Student: How does a small helical binder grip a site made mostly of loops, where greasy side chains sit among exposed polar backbone groups?

Tutor: It has to cover the nonpolar surface without stranding groups that need hydrogen bonds. Here the site belongs to a phosphotyrosine protein phosphatase I domain-containing protein from Alphaproteobacteria. Every structure and binding effect we discuss is calculated, not measured.

Student: The target sequence is: MTDEPLNVLFLCPHNTCLSIIAEALLNKVGQGRFRAFSAGNKPKGQINAYVKETLHQVGYDTSEQYSKSWSAFVVPDAPRLDVVITLSDTLKSIPQPIWYSNPVHVHWGFKDPELFDGDDDQRIGAFRRCYGDMEQQMLKLAGLPTNNVRGEALISLLERVAP

The starting 64-residue minibinder is: DEERMEALYERLGALKDEVQERFGVKNREIHARYAALLARVFAADDIEEAERAFERLRDWVRRQ

In silico complex, binder last:
Amino acid sequence: MTDEPLNVLFLCPHNTCLSIIAEALLNKVGQGRFRAFSAGNKPKGQINAYVKETLHQVGYDTSEQYSKSWSAFVVPDAPRLDVVITLSDTLKSIPQPIWYSNPVHVHWGFKDPELFDGDDDQRIGAFRRCYGDMEQQMLKLAGLPTNNVRGEALISLLERVAP
Amino acid sequence: DEERMEALYERLGALKDEVQERFGVKNREIHARYAALLARVFAADDIEEAERAFERLRDWVRRQ
Repeated sequence: MTDEPLNVLFLCPHNTCLSIIAEALLNKVGQGRFRAFSAGNKPKGQINAYVKETLHQVGYDTSEQYSKSWSAFVVPDAPRLDVVITLSDTLKSIPQPIWYSNPVHVHWGFKDPELFDGDDDQRIGAFRRCYGDMEQQMLKLAGLPTNNVRGEALISLLERVAP
Repeated sequence: DEERMEALYERLGALKDEVQERFGVKNREIHARYAALLARVFAADDIEEAERAFERLRDWVRRQ
């Protein structure tokens, strides 16, 4: 039994929006109980500009965040993963890599504001709403009693707070 | 083609099950290489390229 944080990997297809926001928020509000990461199966290499602006406006430093492939989390030096959370319905049935640490898997579907069709003001609004929804979700996650909760109990706990 | 892509995902799932059964979950070298080749399937620009990348991944698995 260790005092190590729970390592959580957030997945969305491109690793430019949903998973970036989730990673930032959980690292911010998790109070050292969680260590968050993000990746995608089809990374675009750059964080969405509206996401970057949204995070900067709340004082979050994005300099260490980038869009990357989920294969980065199966290399020998990769952190051990305790939880993998898919954030987009488009990933729900897509086969993932084989994670050596055998993490629990949970699906928390969010609407992707990158897919919102509108002008710049409407698009900015969609990203801000997404941030707010994700913040509420990460606060719920951070409030969960996760001490020594593993396996099926951890899955049940995480699924009860799904959006 | 949505139907072809769904069929490809089913084939990928079956291949993942094969890899897991043959090598277990703890063979980090196999799984790192598997994940790298899998990434090429998702990087493909169209379904034909994705299918070719899948065939290369499957052939690699079968040679192991």

Each design changes the template, meaning the best binder so far. Is binding gained or reduced with G13S?

Tutor: Neither; it's predicted to be unchanged. Glycine and serine at this helix 1 position both only graze the target's Pro95. We keep glycine.

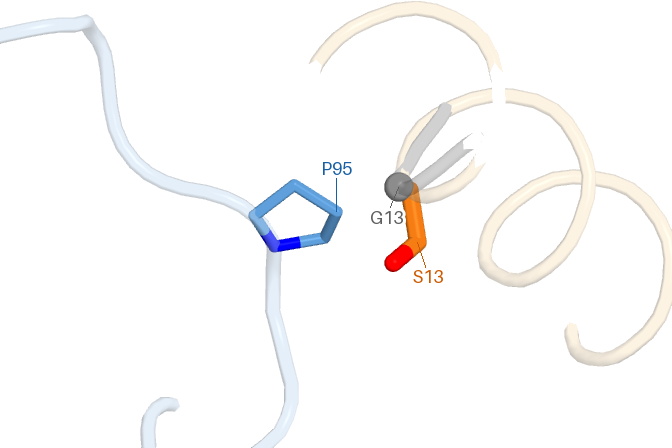
G13S beside target Pro95, with the old side chain gray, the new one orange and target residues blue. Only one of the repeated predictions is pictured each time, with dashes for its possible hydrogen bonds; the discussion ignores those that don't recur across predictions.

Student: Does H31L improve binding?

Tutor: Yes, in the prediction. In helix 2, histidine lies against the target's Ile98, while leucine reaches its Tyr100 too. A nonpolar side chain plausibly suits that greasy pair. Nearby, the binder's Val25 moves from Ile98 to Tyr100, and its Arg28 loses a hydrogen bond to the target's Val75 backbone. Leu31 joins the template.

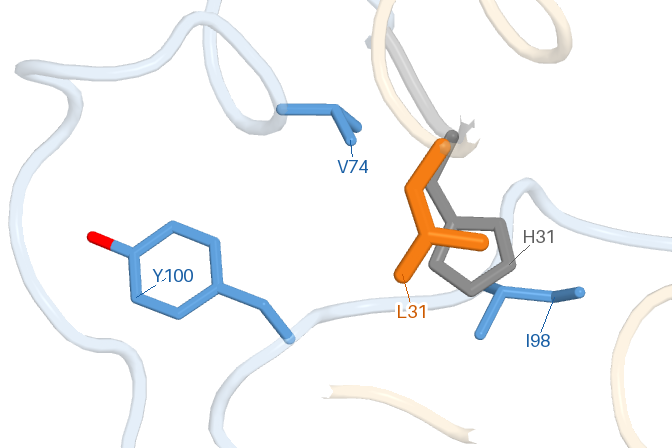
H31L with target Val74, Ile98 and Tyr100.

Student: Briefly: K16Q with R28K, and binding?

Tutor: Sharply impaired, by prediction. Gln16 in helix 1 keeps lysine's hydrogen bond to the target's Gln96 backbone but stops touching Ile98. Lys28 in helix 2 trades arginine's bond to the target's Pro76 backbone for one from its own backbone to Tyr100. Either change could be responsible, and neither is kept.

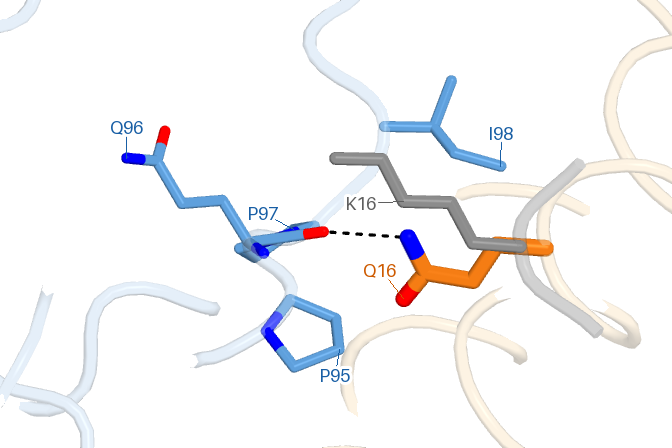
K16Q with target Pro95, Gln96, Pro97 and Ile98.

Student: Is the design with K16I and F42Y an improvement over the template?

Tutor: No, it's predicted to be a large step backward. Ile16 touches the target's Pro97 and Ile98 but cannot hydrogen-bond to Gln96. Tyr42 in helix 2 adds a bond to the target's Pro95 backbone, yet the binder shifts and its Leu31 and Tyr34 leave Ile98. Both designs lacking Lys16 fare badly, which casts suspicion on its removal.

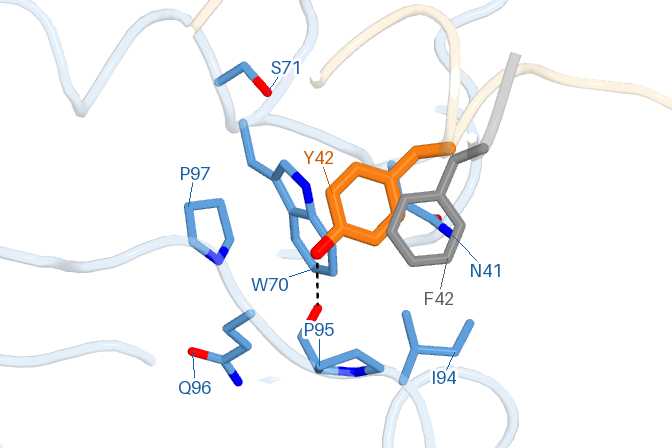
F42Y with target Asn41, Trp70, Ser71 and Ile94 through Pro97.

Student: Describe how the design with R28K and F42Y binds compared with the template.

Tutor: It's predicted to bind more tightly. Tyr42 keeps phenylalanine's contacts with the target's Asn41, Trp70 and Ile94, and its hydroxyl can satisfy the Pro95 backbone. Lys28 stays against the target's Tyr100, without arginine's bond to Pro76. We can't divide the credit, and both enter the template. Their success here further implicates losing Lys16 in the earlier setbacks.

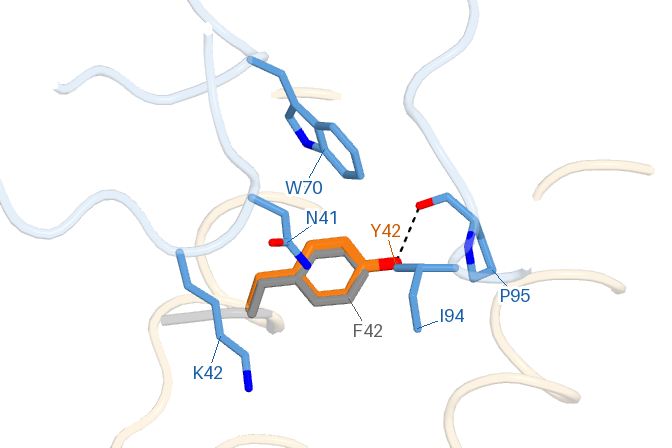
F42Y with target Asn41, Lys42, Trp70, Ile94 and Pro95.

Student: Should K28R with A35R bind worse than the template?

Tutor: Yes, far worse by prediction, and the model finds no reliable placement for the binder. Ala35 in helix 2 nestles against the target's Ser71 and Val74, where a long, charged arginine probably can't fit. Arg28, a partner for Tyr100 in earlier templates, seems the less likely cause.

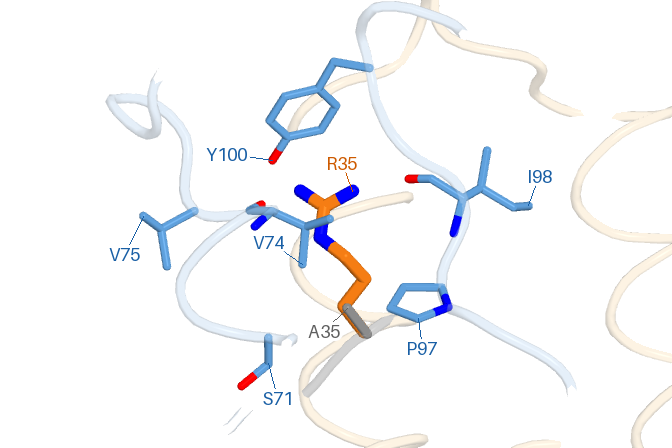
A35R laid onto the earlier design's pose, with target Ser71, Val74, Val75, Pro97, Ile98 and Tyr100.

Student: Is binding gained or reduced with K28M and L31V?

Tutor: Neither, as modelled. Met28 adds the target's Pro76 to its Tyr100 contact, while Val31 keeps Ile98 and exchanges Tyr100 for Val74. Nonpolar contact seems merely redistributed, and the template stands.

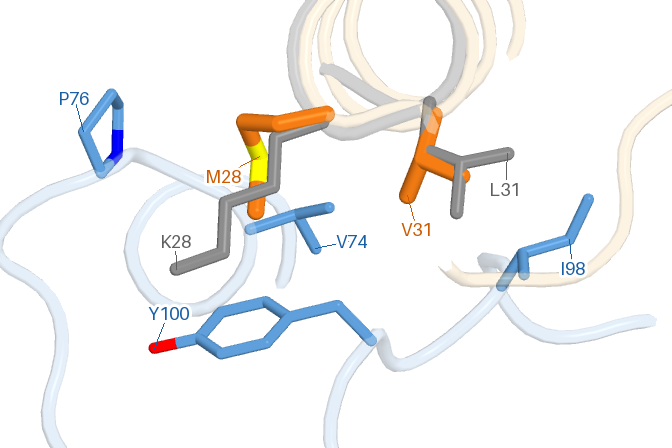
K28M and L31V with target Val74, Pro76, Ile98 and Tyr100.

Student: Does Y9F with L38G improve binding?

Tutor: No, it's expected to make binding worse. Phe9 in helix 1 covers the target's Ile94 and Pro95 as tyrosine does. Gly38 in helix 2 gives up leucine's hold on the target's Pro97, and the binder's Tyr34 leaves Ile98. Glycine is the likelier cause, since it removes packing and tends to loosen helices.

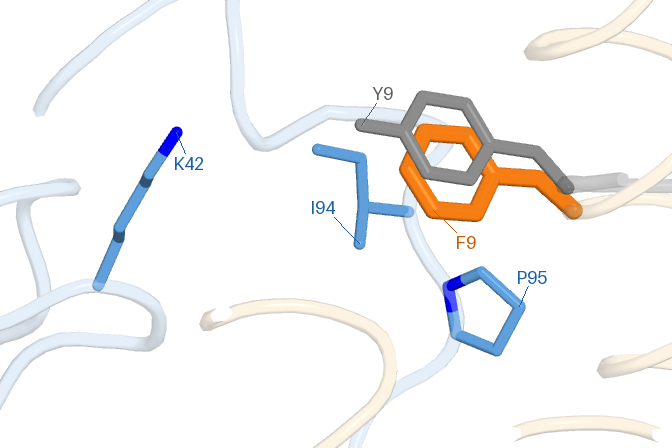
Y9F with target Lys42, Ile94 and Pro95.

Student: Briefly: Q20K and binding?

Tutor: No predicted effect. Gln20 in helix 1 rests on the target's Ile98, whereas lysine only brushes Ile98 and Asn102. That contact apparently matters little.

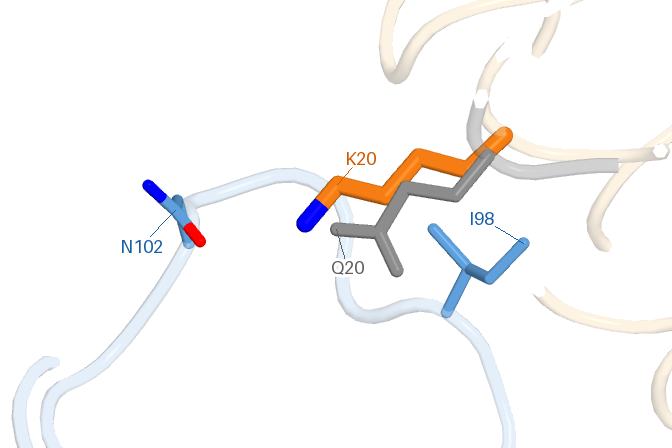
Q20K with target Ile98 and Asn102.

Student: Is L12F an improvement over the template?

Tutor: No, the prediction is a big step backward. Both side chains meet the target's Pro95 from helix 1, but with phenylalanine the binder's Lys16 stops packing against Gln96, and its Leu38 against Pro97. The bulky ring may wedge that target loop away.

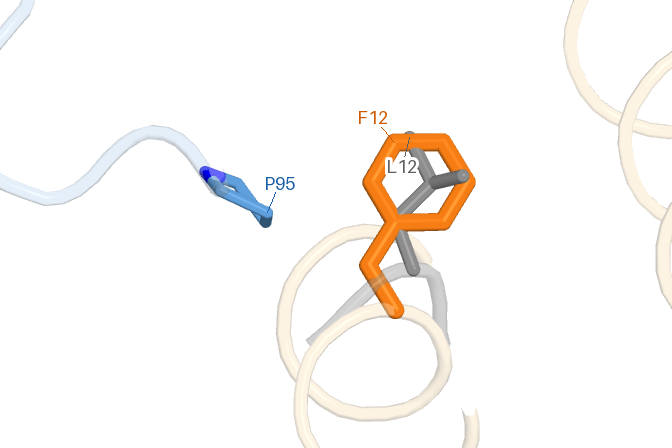
L12F beside target Pro95.

Student: How does V19Y with Y42D bind compared with the template?

Tutor: Much more weakly, by prediction. Tyr19 in helix 1 touches the target's Ile98, as valine does. Asp42 makes hydrogen bonds with the target's Trp70 and Lys42, but loses the ring's packing against Trp70 and Ile94, and the bond to Pro95. Polar contacts probably can't replace that ring, though Tyr19 may share the blame.

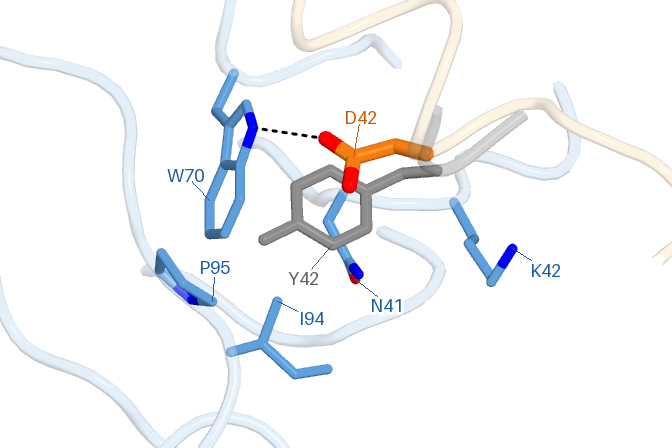
Y42D with target Asn41, Lys42, Trp70, Ile94 and Pro95.

Student: Should V19I with Q20Y bind worse?

Tutor: No, it should be about the same. Both positions still lie against the target's Ile98, and the binder's Tyr34 picks up Pro97. The added bulk brings no evident benefit, so neither change stays.

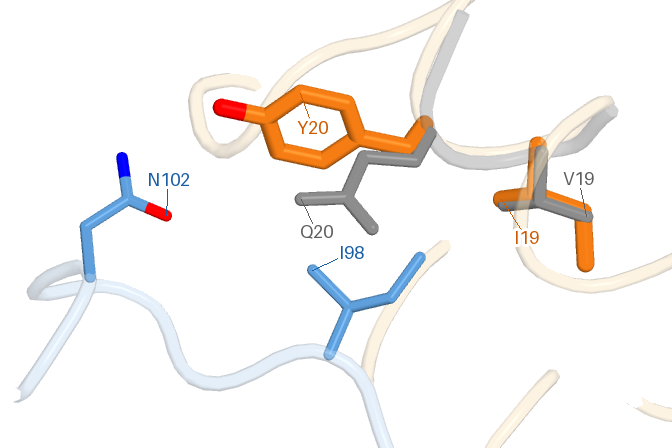
Q20Y and V19I with target Ile98 and Asn102.

Student: Is binding gained or reduced with K16R and L38M?

Tutor: Neither, in the prediction. Arg16 keeps the bond to the target's Gln96 backbone and adds one to Pro97. Met38 spreads from Pro97 onto Pro95 and Gln96, while the binder's Tyr34 loses Ile98. Both replacements seem to preserve the old roles, and the template is unchanged.

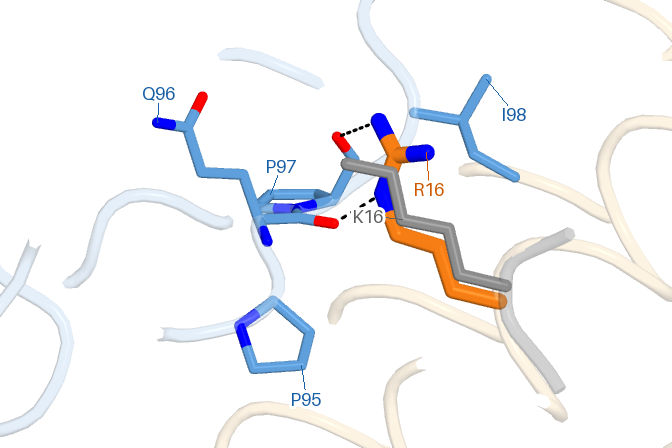
K16R with target Pro95, Gln96, Pro97 and Ile98.

Student: Does A32M with A35L improve binding?

Tutor: No, it's predicted to make it far worse. In helix 2, Ala32 hardly reaches the target, whereas methionine meets its Val75, Pro76 and Tyr100. Leu35 adds the target's Pro97 to Ser71 and Val74, but the binder's Leu38 loses that proline. As with Arg35, I suspect crowding, though neither is tested alone.

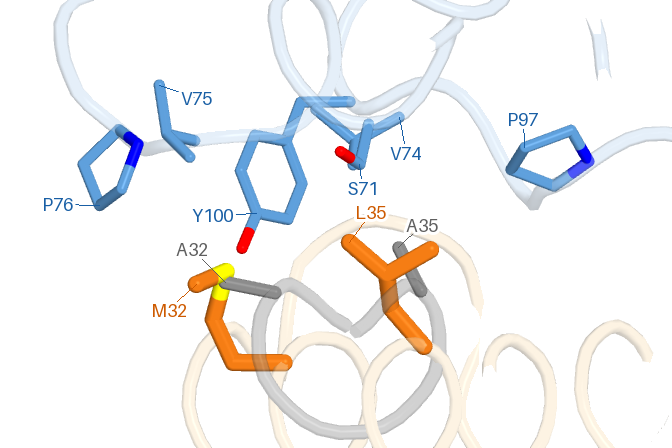
A35L and A32M with target Ser71, Val74, Val75, Pro76, Pro97 and Tyr100.

Student: Briefly: K28M alone, and binding?

Tutor: No computed effect. Methionine keeps the target's Tyr100 and adds Pro76, which suggests that lysine's charge is dispensable here.

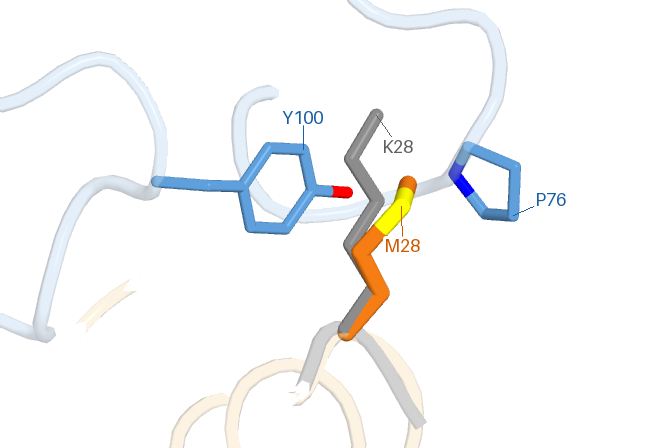
K28M with target Pro76 and Tyr100.

Student: Is Y42W an improvement over the template?

Tutor: No, it's a major predicted setback. Tryptophan still contacts the target's Asn41, Trp70 and Ile94 but loses the bond to Pro95. Phenylalanine lacks that bond too and serves in earlier templates, so the larger ring's fit may also matter.

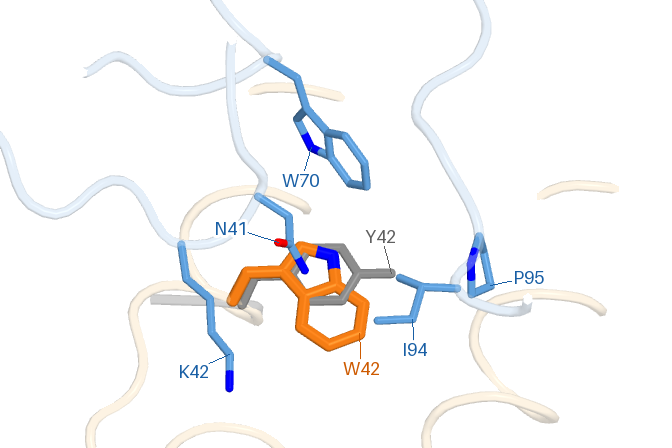
Y42W with target Asn41, Lys42, Trp70, Ile94 and Pro95.

Student: Describe how L31K binds compared with the template.

Tutor: About as well, in the model. Lysine retains the target's Ile98 and Tyr100, although the binder's Val25 leaves Tyr100 and its Lys16 stops packing against Gln96. Its hydrocarbon stem can presumably stand in for leucine, which we keep.

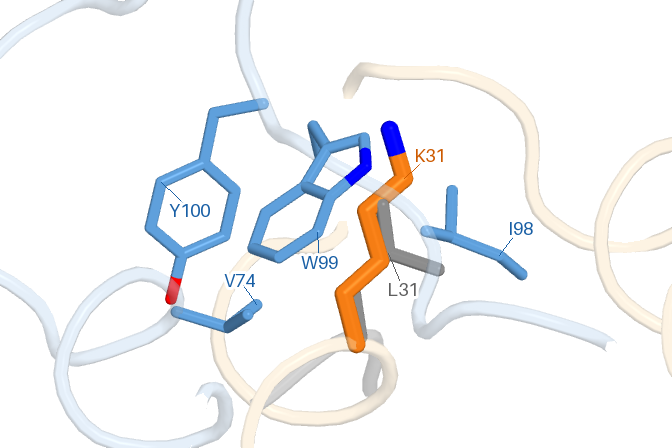
L31K with target Val74, Ile98, Trp99 and Tyr100.

Student: Should A32V bind worse?

Tutor: No, about the same is expected. Alanine skims the target's Val74 and Tyr100, while valine settles against Pro76. As with Met28, reaching that proline brings no apparent reward.

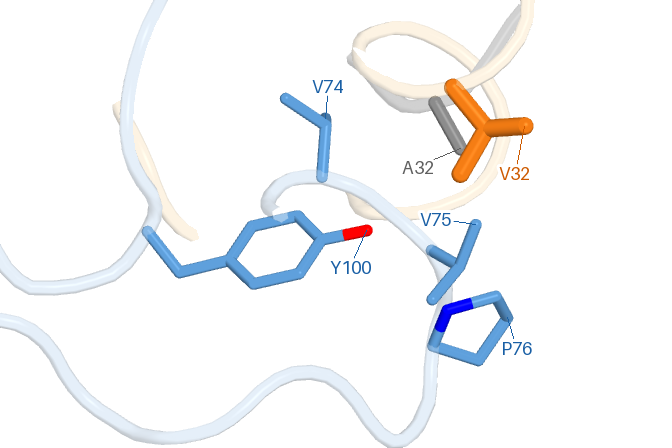
A32V with target Val74, Val75, Pro76 and Tyr100.

Student: Is binding gained or reduced with L12V and V25L?

Tutor: Gained, by prediction. The smaller Val12 still meets the target's Pro95. Leu25, in the loop between the helices, extends valine's contact with the target's Tyr100 to Asn102. Less crowding at one spot or longer reach at the other could explain it, and both changes are kept.

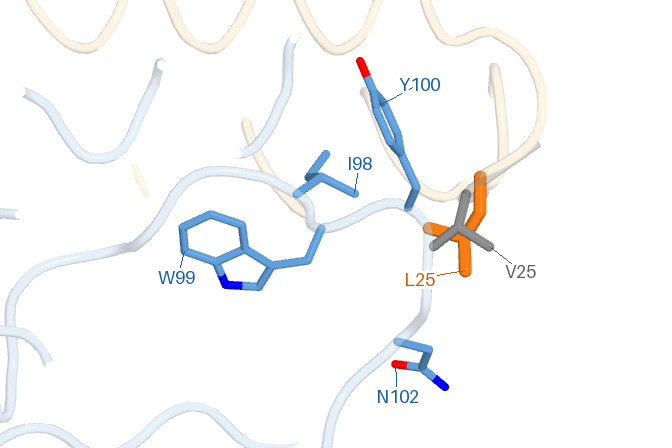
V25L with target Ile98, Trp99, Tyr100 and Asn102.

Student: Which design comes out best overall?

Tutor: That one, carrying L12V, V25L, R28K, H31L and F42Y. It's predicted to bind far better than the start, with a confidently modelled interface.

Its sequence is: DEERMEALYERVGALKDEVQERFGLKNKEILARYAALLARVYAADDIEEAERAFERLRDWVRRQ

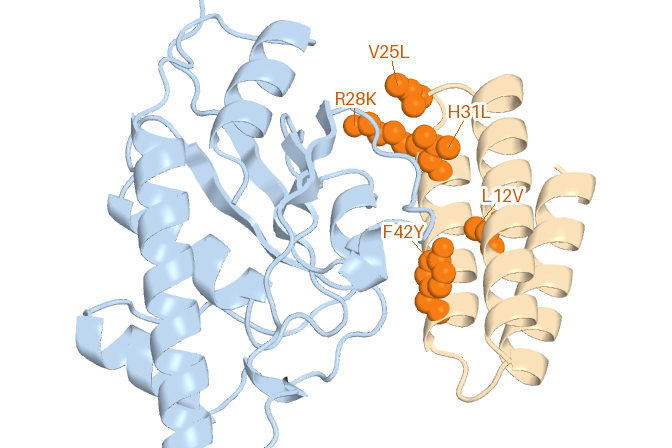
The final complex, with the target pale blue, the binder pale orange and side chains that differ from the start as orange spheres.

Student: So what does this target want from a binder?

Tutor: The predictions favor close nonpolar packing along the target's Ile94 to Tyr100 stretch, secured by hydrogen bonds to its backbone. At binder position 42 they favor tyrosine, which packs against Trp70 and Ile94 and bonds to Pro95. At 16 they favor lysine or arginine, long donors that reach both the Gln96 backbone and Ile98.

Around those, they favor an aromatic ring at binder position 9, a modest aliphatic side chain at 12, and leucine or methionine at 38 to cover the target's prolines. Positions 19, 25 and 31 suit side chains with hydrocarbon to lay against Ile98 or Tyr100, while 13, 20, 28 and 32 tolerate some variety.

They disfavor phenylalanine at 12 and tryptophan at 42. On the less certain evidence of paired changes, they also disfavor bulk in place of Ala35, glutamine or isoleucine at 16, glycine at 38 and aspartate at 42.